The starting design was an 83-residue minibinder set against the helices of an HPt domain-containing protein from the Bacteroidota/Chlorobiota group. All structures and binding effects described here came from computation rather than measurement.

Target sequence: MKTPYNYKFINTEYLYGVSENNDFLKKIFSLFKEQVQTLKKELPEFLNTKNYEDLAELIHKAKSSISIFGMTEQAESLKLLEKDIRNSLNPETYKDRIFDFISDCENAVSEIKILENTLS

Starting binder sequence: EELVTFRFSRKNVRKLAKIAKKILSGDEEYEDADLPEDVYDYLIEVDETTDSEEVDITASSDDFFAVIGILAYVKNGEDFLLN

A model of the two together, with the target as the first chain:
């Protein structure tokens, strides 16, 4: 009896509710991997340069992307972070919240690669 | 940003446009949905103007994720199948 991989960051049931077409899913995975590279570069850049308007916009876009993967806790965290940034609240917390999110995205990409290997 | 093209069935475009209209109208069921209004306006326009059984939609990957992510976010687990 085989022990299946236990996905901790992505929700595979949620994702299969979006699509069961493997080619479509693989395209979504590819686009998300590219977006994570952009997030890793630009989130720290906008934070370090205090470009809060672009920071909030990028966080807004990232929230949409991770929602496809059922990353509900991360999406809620980004919703609260975006709200704080747009209202100029709690700026001392942004760095840790952003880097925690980047770490979660990297872990999600690792899980996506595992899932991708199981598709036809 | 880089543009991508996805092929949707006309039925799926209509479904996406219908949900987009509910989100844009502020339906209480969708009050927590984040809404990229220009993306949803585009979907509604495509739904109103296309006569093809399949529709190619070209947008940035960010805009595409905004559409799919918002609609997938709504009502967790609602049947949302794309081509």
């Amino acid at each position: 009896m085989k022990t299946p991989y236990n996905y901790k960051f992505i929700n595979t049931e949620y994702l299969y509710g979006v699509s069961e077409n493997n080619d479509f899913l693989k395209k979504i995975f590819s686009l998300f991997k590219e977006q994570v590279q952009t997030l890793k570069k630009e989130l720290p850049e906008f934070l370090n340069t205090k470009n809060y308007e672009d920071l909030a916009e990028l966080i807004h876009k990232a929230k949409s992307s991770i929602s496809i993967f059922g990353m509900t806790e991360q999406a809620e965290s980004l919703k609260l972070l975006e709200k704080d940034i747009r209202n100029s609240l709690n700026p001392e917390t942004y760095k840790d919240r952003i880097f925690d999110f980047i770490s979660d995205c990297e872990n999600a990409v690792s899980e996506i690669k595992i899932l991708e290997n199981t598709l036809s | 940003e880089e543009l991508v093209t996805f092929r949707f069935s006309r039925k799926n475009v209509r479904k996406l446009a219908k949900i987009a209209k509910k989100i844009l109208s502020g339906d209480e069921e969708y009050e927590d949905a984040d809404l990229p209004e220009d993306v949803y306006d585009y979907l509604i326009e495509v739904d109103e103007t296309t006569d093809s059984e399949e529709v190619d939609i070209t947008a940035s990957s960010d805009d595409f994720f905004a559409v799919i992510g918002i609609l997938a976010y709504v009502k967790n687990g609602e049947d949302f199948l794309l081509n």

The binder sat on the target through strand 1 and helix 3. On the strand, V4 lay against target L31, F6 against target F24, K27 and L31, and T5 made a backbone hydrogen bond to target K27. On the helix, S61 met target L31, D62 formed a salt bridge with target K61, and F65 covered target L31, F32, S65 and I68. Binder I68 rested on target F24 and the target's own I68, and binder N76 reached target Y14. Binder loop residue E2 lay near the like-charged target E34.

## Step 1: A66Y, G69W, E78Y

Aromatic side chains replaced binder A66 and G69 in helix 3 and E78 in a loop. Only G69 had touched the target, grazing its I68. Together the substitutions pushed predicted binding downward, and the starting design remained the baseline. The variant could not be placed reliably. Large rings may have crowded the helix face, but no single substitution could be blamed.

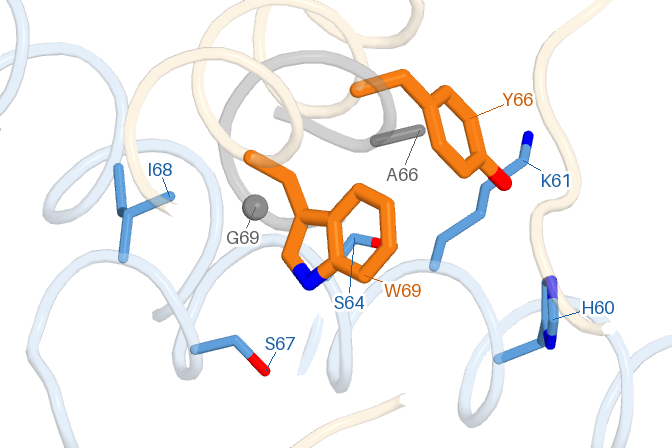
A66Y and G69W near target H60, K61, S64, S67 and I68, with old side chains in gray, new ones in orange and target residues in blue. These views use one predicted model apiece and draw its polar contacts as dashes; the discussion ignores those that don't recur across predictions.

## Step 2: F65Y, G69K, F80Y

This step altered binder F65, which covered the patch around target L31, along with G69 and the unengaged loop residue F80. With these applied, predicted binding was roughly maintained, and the baseline stood. In a shifted pose, Y65 lost target F32, K69 hydrogen-bonded to target S64, and binder L81 reached target S67, while Y80 stayed free. Gains and losses may have cancelled.

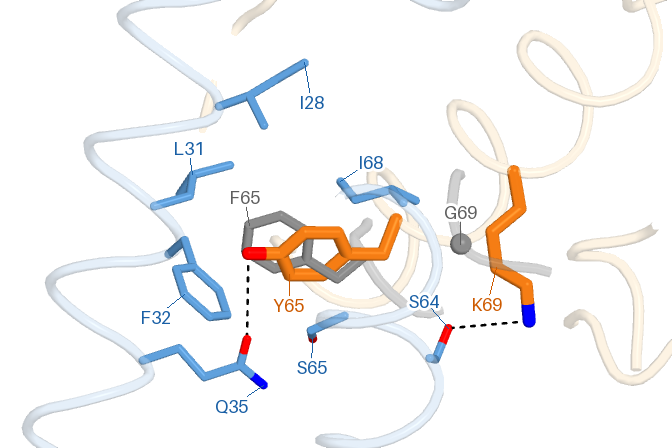
F65Y and G69K with target L31, F32, S64, S65 and I68.

## Step 3: F6M, R10K, F80V

Binder F6 had lain against target F24, K27 and L31, whereas R10 in helix 1 and F80 had no lasting contacts. The variant gave a predicted affinity gain and became the baseline. M6 kept target F24 and K27, and neither K10 nor V80 engaged. The binder moved, losing the T5 hydrogen bond but also separating its E2 from target E34. A flexible methionine and less charge repulsion may have helped, although the substitutions were tested only as a group here.

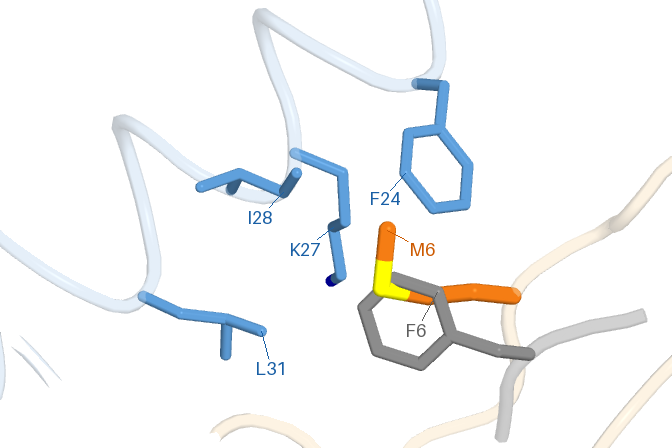
F6M with target F24, K27, I28 and L31.

## Step 4: V80F

Binder V80, which had no persistent partner, was returned to phenylalanine. With this substitution, the complex was predicted to be about as stable as before, so valine stayed. F80 settled against target Y14 and T72 without evident benefit, suggesting that V80F's reverse had not driven the previous gain.

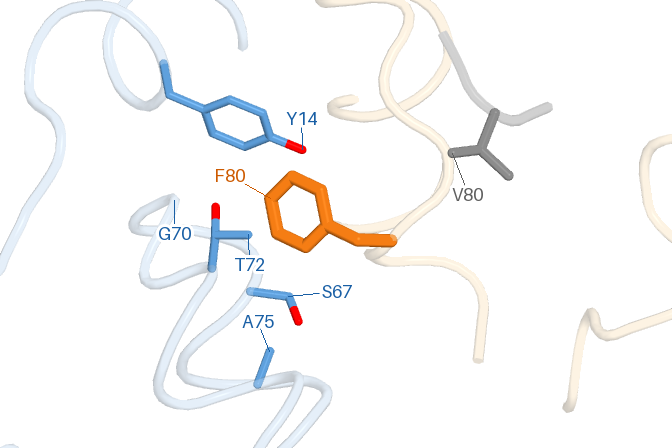
V80F near target Y14, S67 and T72, with the old binder laid onto the new pose.

## Step 5: M6D

Aspartate replaced binder M6, which lay against target F24 and K27. M6D made predicted binding weaker and was dropped. The pose changed, with D6 still touching target F24 and forming a salt bridge with target K27. That pairing probably did not repay the cost of putting a short, charged group beside a hydrophobic surface.

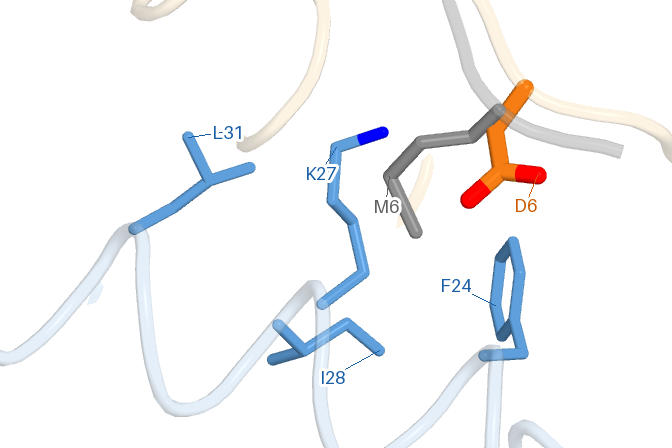
M6D with target F24, K27, I28 and L31.

## Step 6: A66R

Binder A66 in helix 3, in marginal contact with target S64, became arginine. The variant was predicted to bind more strongly than the baseline and was carried forward. R66 still only brushed target S64, while binder M6 gained contact with target I28. The benefit may have been indirect, as the arginine's own contacts did not explain it.

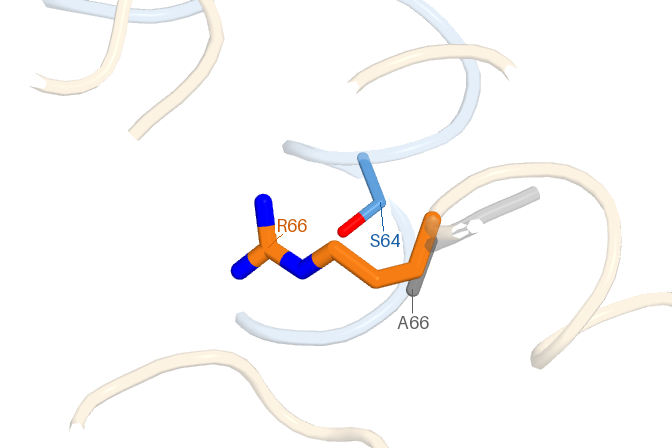
A66R beside target S64.

## Step 7: L71W

Tryptophan replaced binder L71, a helix 3 residue resting on target V18. The substitution pushed predicted binding sharply downward and was discarded. W71 found no stable partner, the binder shifted, and its I68 lost contact with target I28. The ring apparently could not reproduce the fit of leucine.

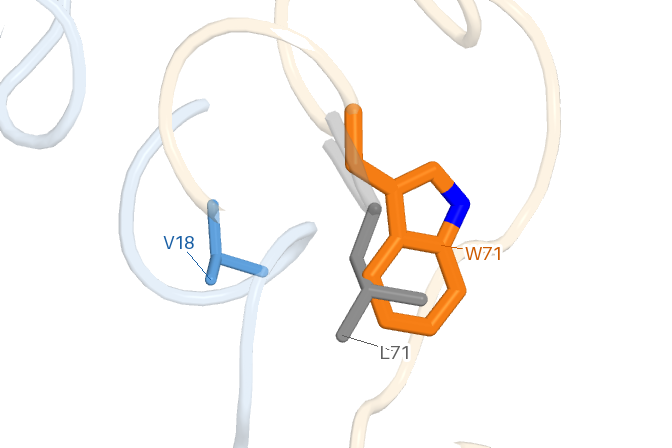
L71W beside target V18.

## Step 8: N12E

Binder N12 in helix 1, hydrogen-bonded to the backbone of target V18, became glutamate. With N12E applied, modelled binding was greatly reduced, and asparagine was retained. E12 merely skimmed target V18 and S19. An asparagine amide can donate a hydrogen bond to a backbone carbonyl, whereas charged glutamate cannot, which plausibly accounted for the loss.

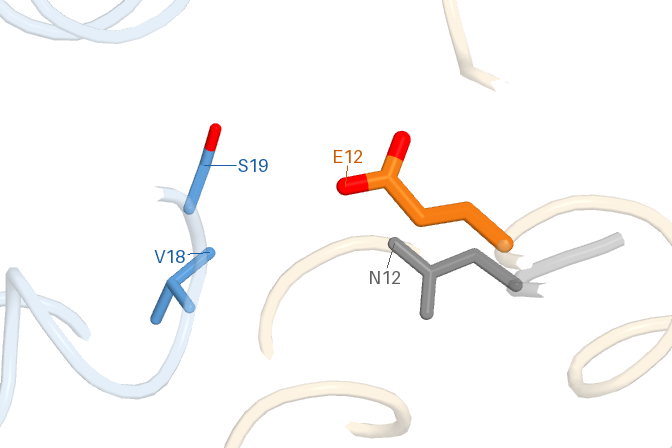
N12E with target V18 and S19.

## Step 9: L71Q

Binder L71, the partner of target V18, was next exchanged for glutamine, which is similar in size but polar. The variant showed a large predicted affinity loss, leaving the baseline unchanged. Q71 hardly reached target V18, and the pose moved. Taken with L71W, this suggested that the site needed both hydrophobic character and moderate size.

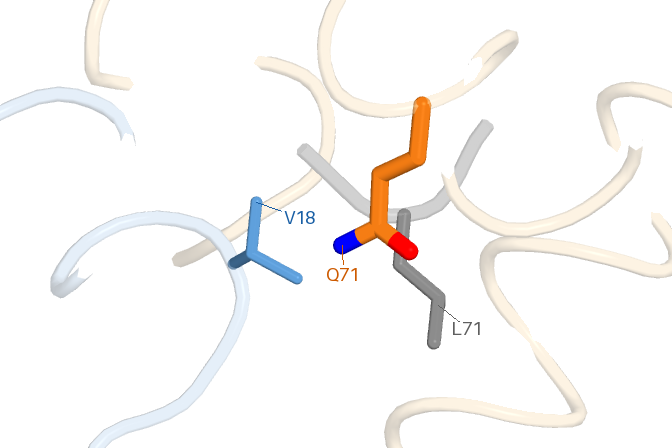
L71Q beside target V18.

## Step 10: F8L, F65I, I68M

Binder F8 on strand 1 had touched target F24. Binder F65 had covered target L31, S64, S65 and I68, and binder I68 had met target V18, F24, I28 and I68. With all three replaced, the complex was predicted to be far less stable, and none was kept. No dependable pose emerged. Because every replacement was hydrophobic, shape probably mattered at one or more of these positions.

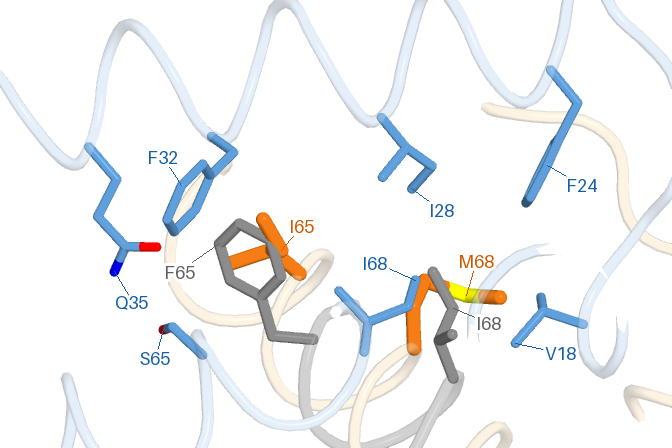
F65I and I68M with target V18, F24, I28, F32, S65 and I68.

## Step 11: A72I

Isoleucine replaced binder A72, a helix 3 residue lying against target Y14. A72I made predicted binding stronger and joined the baseline. I72 kept target Y14 and also reached target I68. The larger, branched side chain likely filled hydrophobic space that alanine had left open.

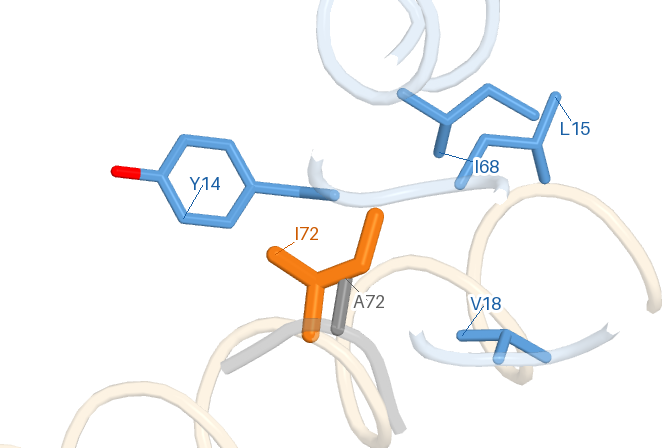
A72I with target Y14, L15, V18 and I68.

## Step 12: D62R, R66Y, L71M

In helix 3, binder D62 had paired with target K61, R66 had grazed target H60, K61 and S64, and L71 had rested on target V18. The triple variant was predicted to bind much less strongly than the baseline and was set aside. Its placement was uncertain. Arginine facing target K61 could have turned attraction into repulsion, though the other substitutions may also have contributed.

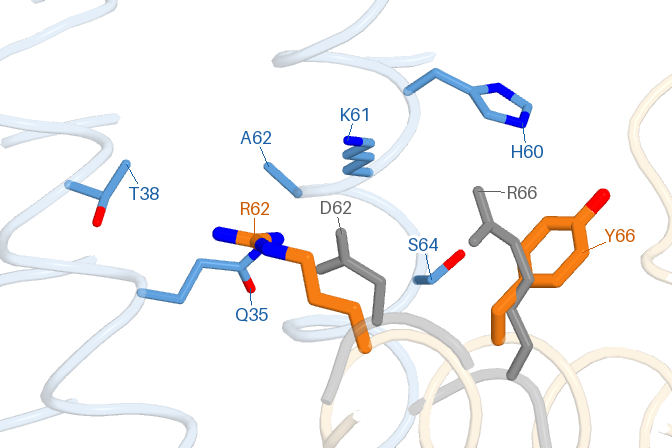
D62R and R66Y near target Q35, H60, K61 and S64, with the variant laid onto the earlier design's pose.

## Step 13: E31L, D32E, F65L

In a binder loop, E31 had formed a salt bridge with target K79, and D32 had lightly touched target K63. Binder F65 had spanned target L31, F32, S64, S65 and I68. The substitutions moved predicted binding essentially nowhere and were not adopted.

The salt bridge disappeared, binder E32 brushed target H60, and L65 met target L31, Q35 and I68. Binder S61 lost target L31, but binder V4 gained target K27, and binder F64 gained target I28 and L31. This redistributed packing may have offset the losses.

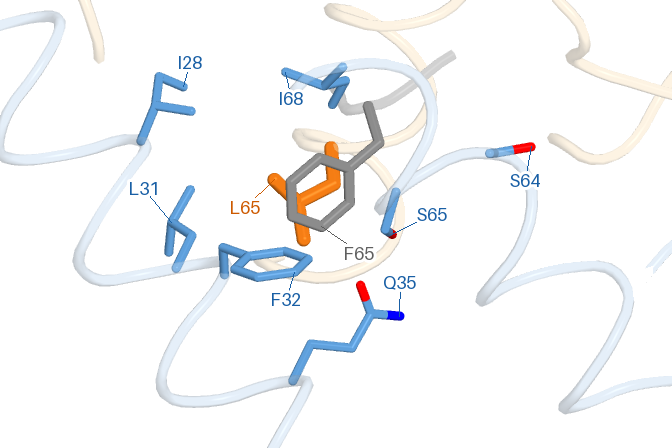
F65L with target L31, F32, Q35, S64, S65 and I68.

## Step 14: D62E

Binder D62, the salt-bridge partner of target K61, was lengthened to glutamate. D62E made no appreciable difference to predicted binding, and aspartate stayed. E62 preserved both the packing and the salt bridge, suggesting that charge mattered more here than exact length.

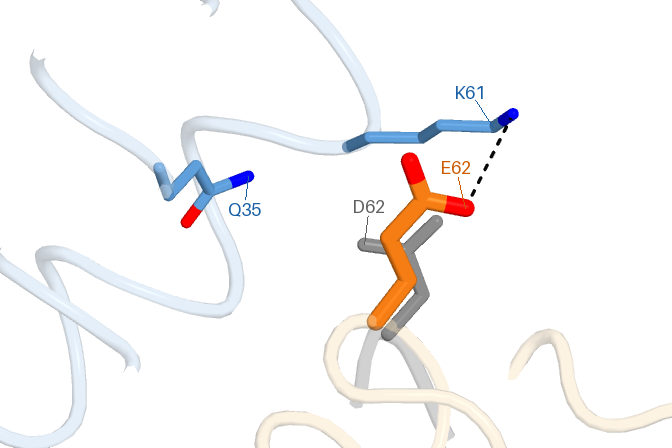
D62E with target Q35 and K61.

## Step 15: I68K, G69W, I72K

Binder I68 had contacted target F24, I28 and I68, binder G69 had skimmed target I68, and binder I72 had bridged target Y14 and I68. With the two lysines and tryptophan in place, predicted binding was severely reduced, and the baseline held. No credible bound arrangement was found. Burying charges on this hydrophobic surface was a likely cause, as was crowding by W69, which had also featured in step 1.

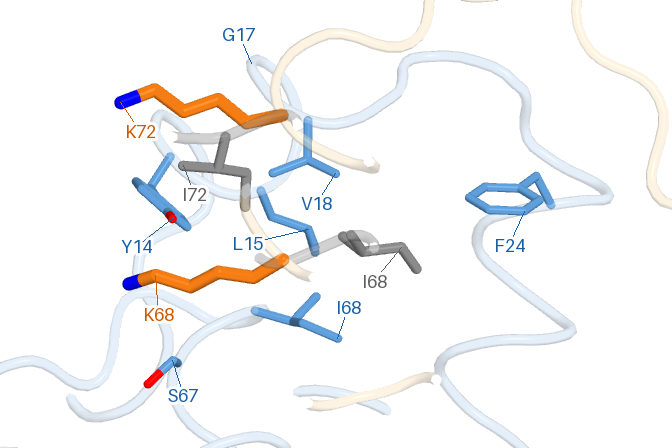
I68K and I72K with target Y14, V18, F24 and I68.

## Step 16: M6E, F65M, I68L

Binder M6 had lain along target F24, K27 and I28, while binder F65 and I68 covered the adjoining surface, including target L31, F32 and I68. Once the binder acquired these substitutions, the complex was expected to be much less stable, and they were rejected. The pose could not be established. The acid at position 6 echoed M6D, but its effect could not be separated from the reshaping of helix 3 side chains.

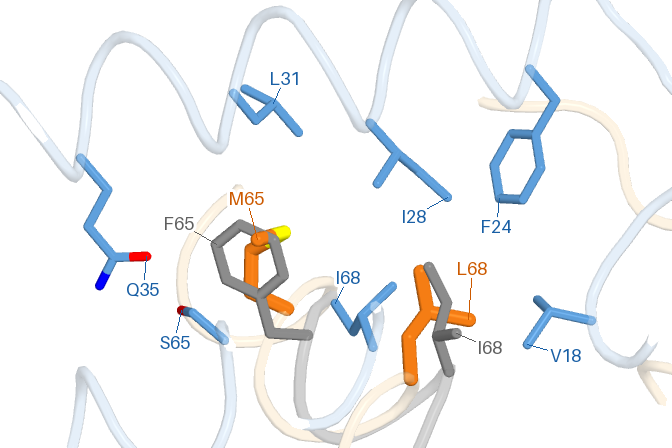
F65M and I68L with target F24, I28, L31, S65 and I68.

## Step 17: V80F

Binder V80, still without a steady partner, was again changed to phenylalanine, now in a baseline carrying R66 and I72. V80F made predicted binding stronger and was kept. F80 lay against target Y14, S67 and I68, and binder I72 gained target V18. The same substitution had been neutral in step 4, so its value appeared to depend on context. I72, which shared target Y14 and I68 with the ring, may have completed a hydrophobic cluster.

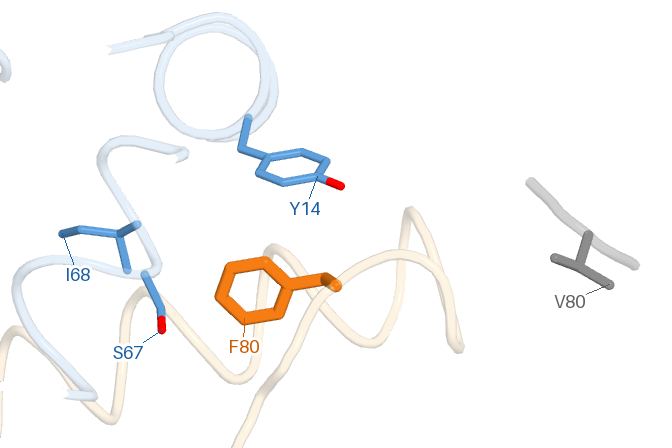
V80F near target Y14, S67 and I68, with the old binder laid onto the new pose.

## The resulting design

The best design came from step 17 and was predicted to bind far better than the start. It carried F6M, R10K, A66R and A72I, with position 80 back at its original phenylalanine.

Final binder sequence: EELVTMRFSKKNVRKLAKIAKKILSGDEEYEDADLPEDVYDYLIEVDETTDSEEVDITASSDDFFRVIGILIYVKNGEDFLLN

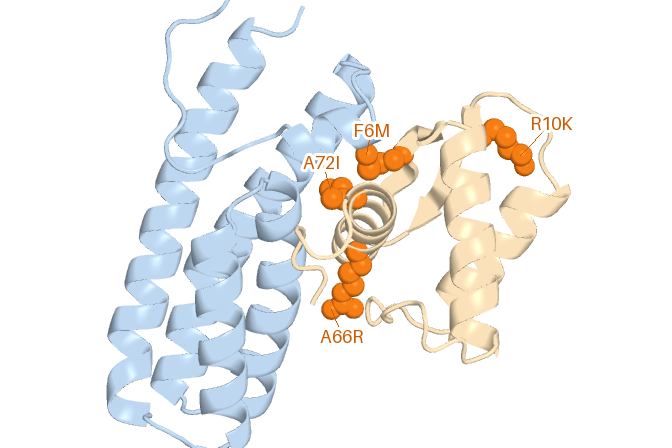
The whole final complex, with the target in pale blue, the binder in pale orange and side chains that differ from the start as orange spheres.

The predictions favored a closely fitted hydrophobic face on binder helix 3: F65 over target L31 and F32, I68 against target F24 and I28, L71 on target V18, and I72 across target Y14, V18 and I68. Binder M6 and F8 extended this face over target F24, and an aromatic F80 helped once R66 and I72 were present. Binder position 65 tolerated tyrosine or leucine in particular combinations.

Around that core, the predictions favored a hydrogen-bond donor at binder position 12 for the backbone of target V18, either acidic residue at 62 for target K61, and arginine over alanine at 66, for unclear reasons. They disfavored acids at binder positions 6 and 12 and a bulky or polar residue at 71. On the less direct evidence of combined substitutions, they also argued against tryptophan at 69, positive charge at 62, 68 or 72, and reshaping binder positions 65 and 68 together.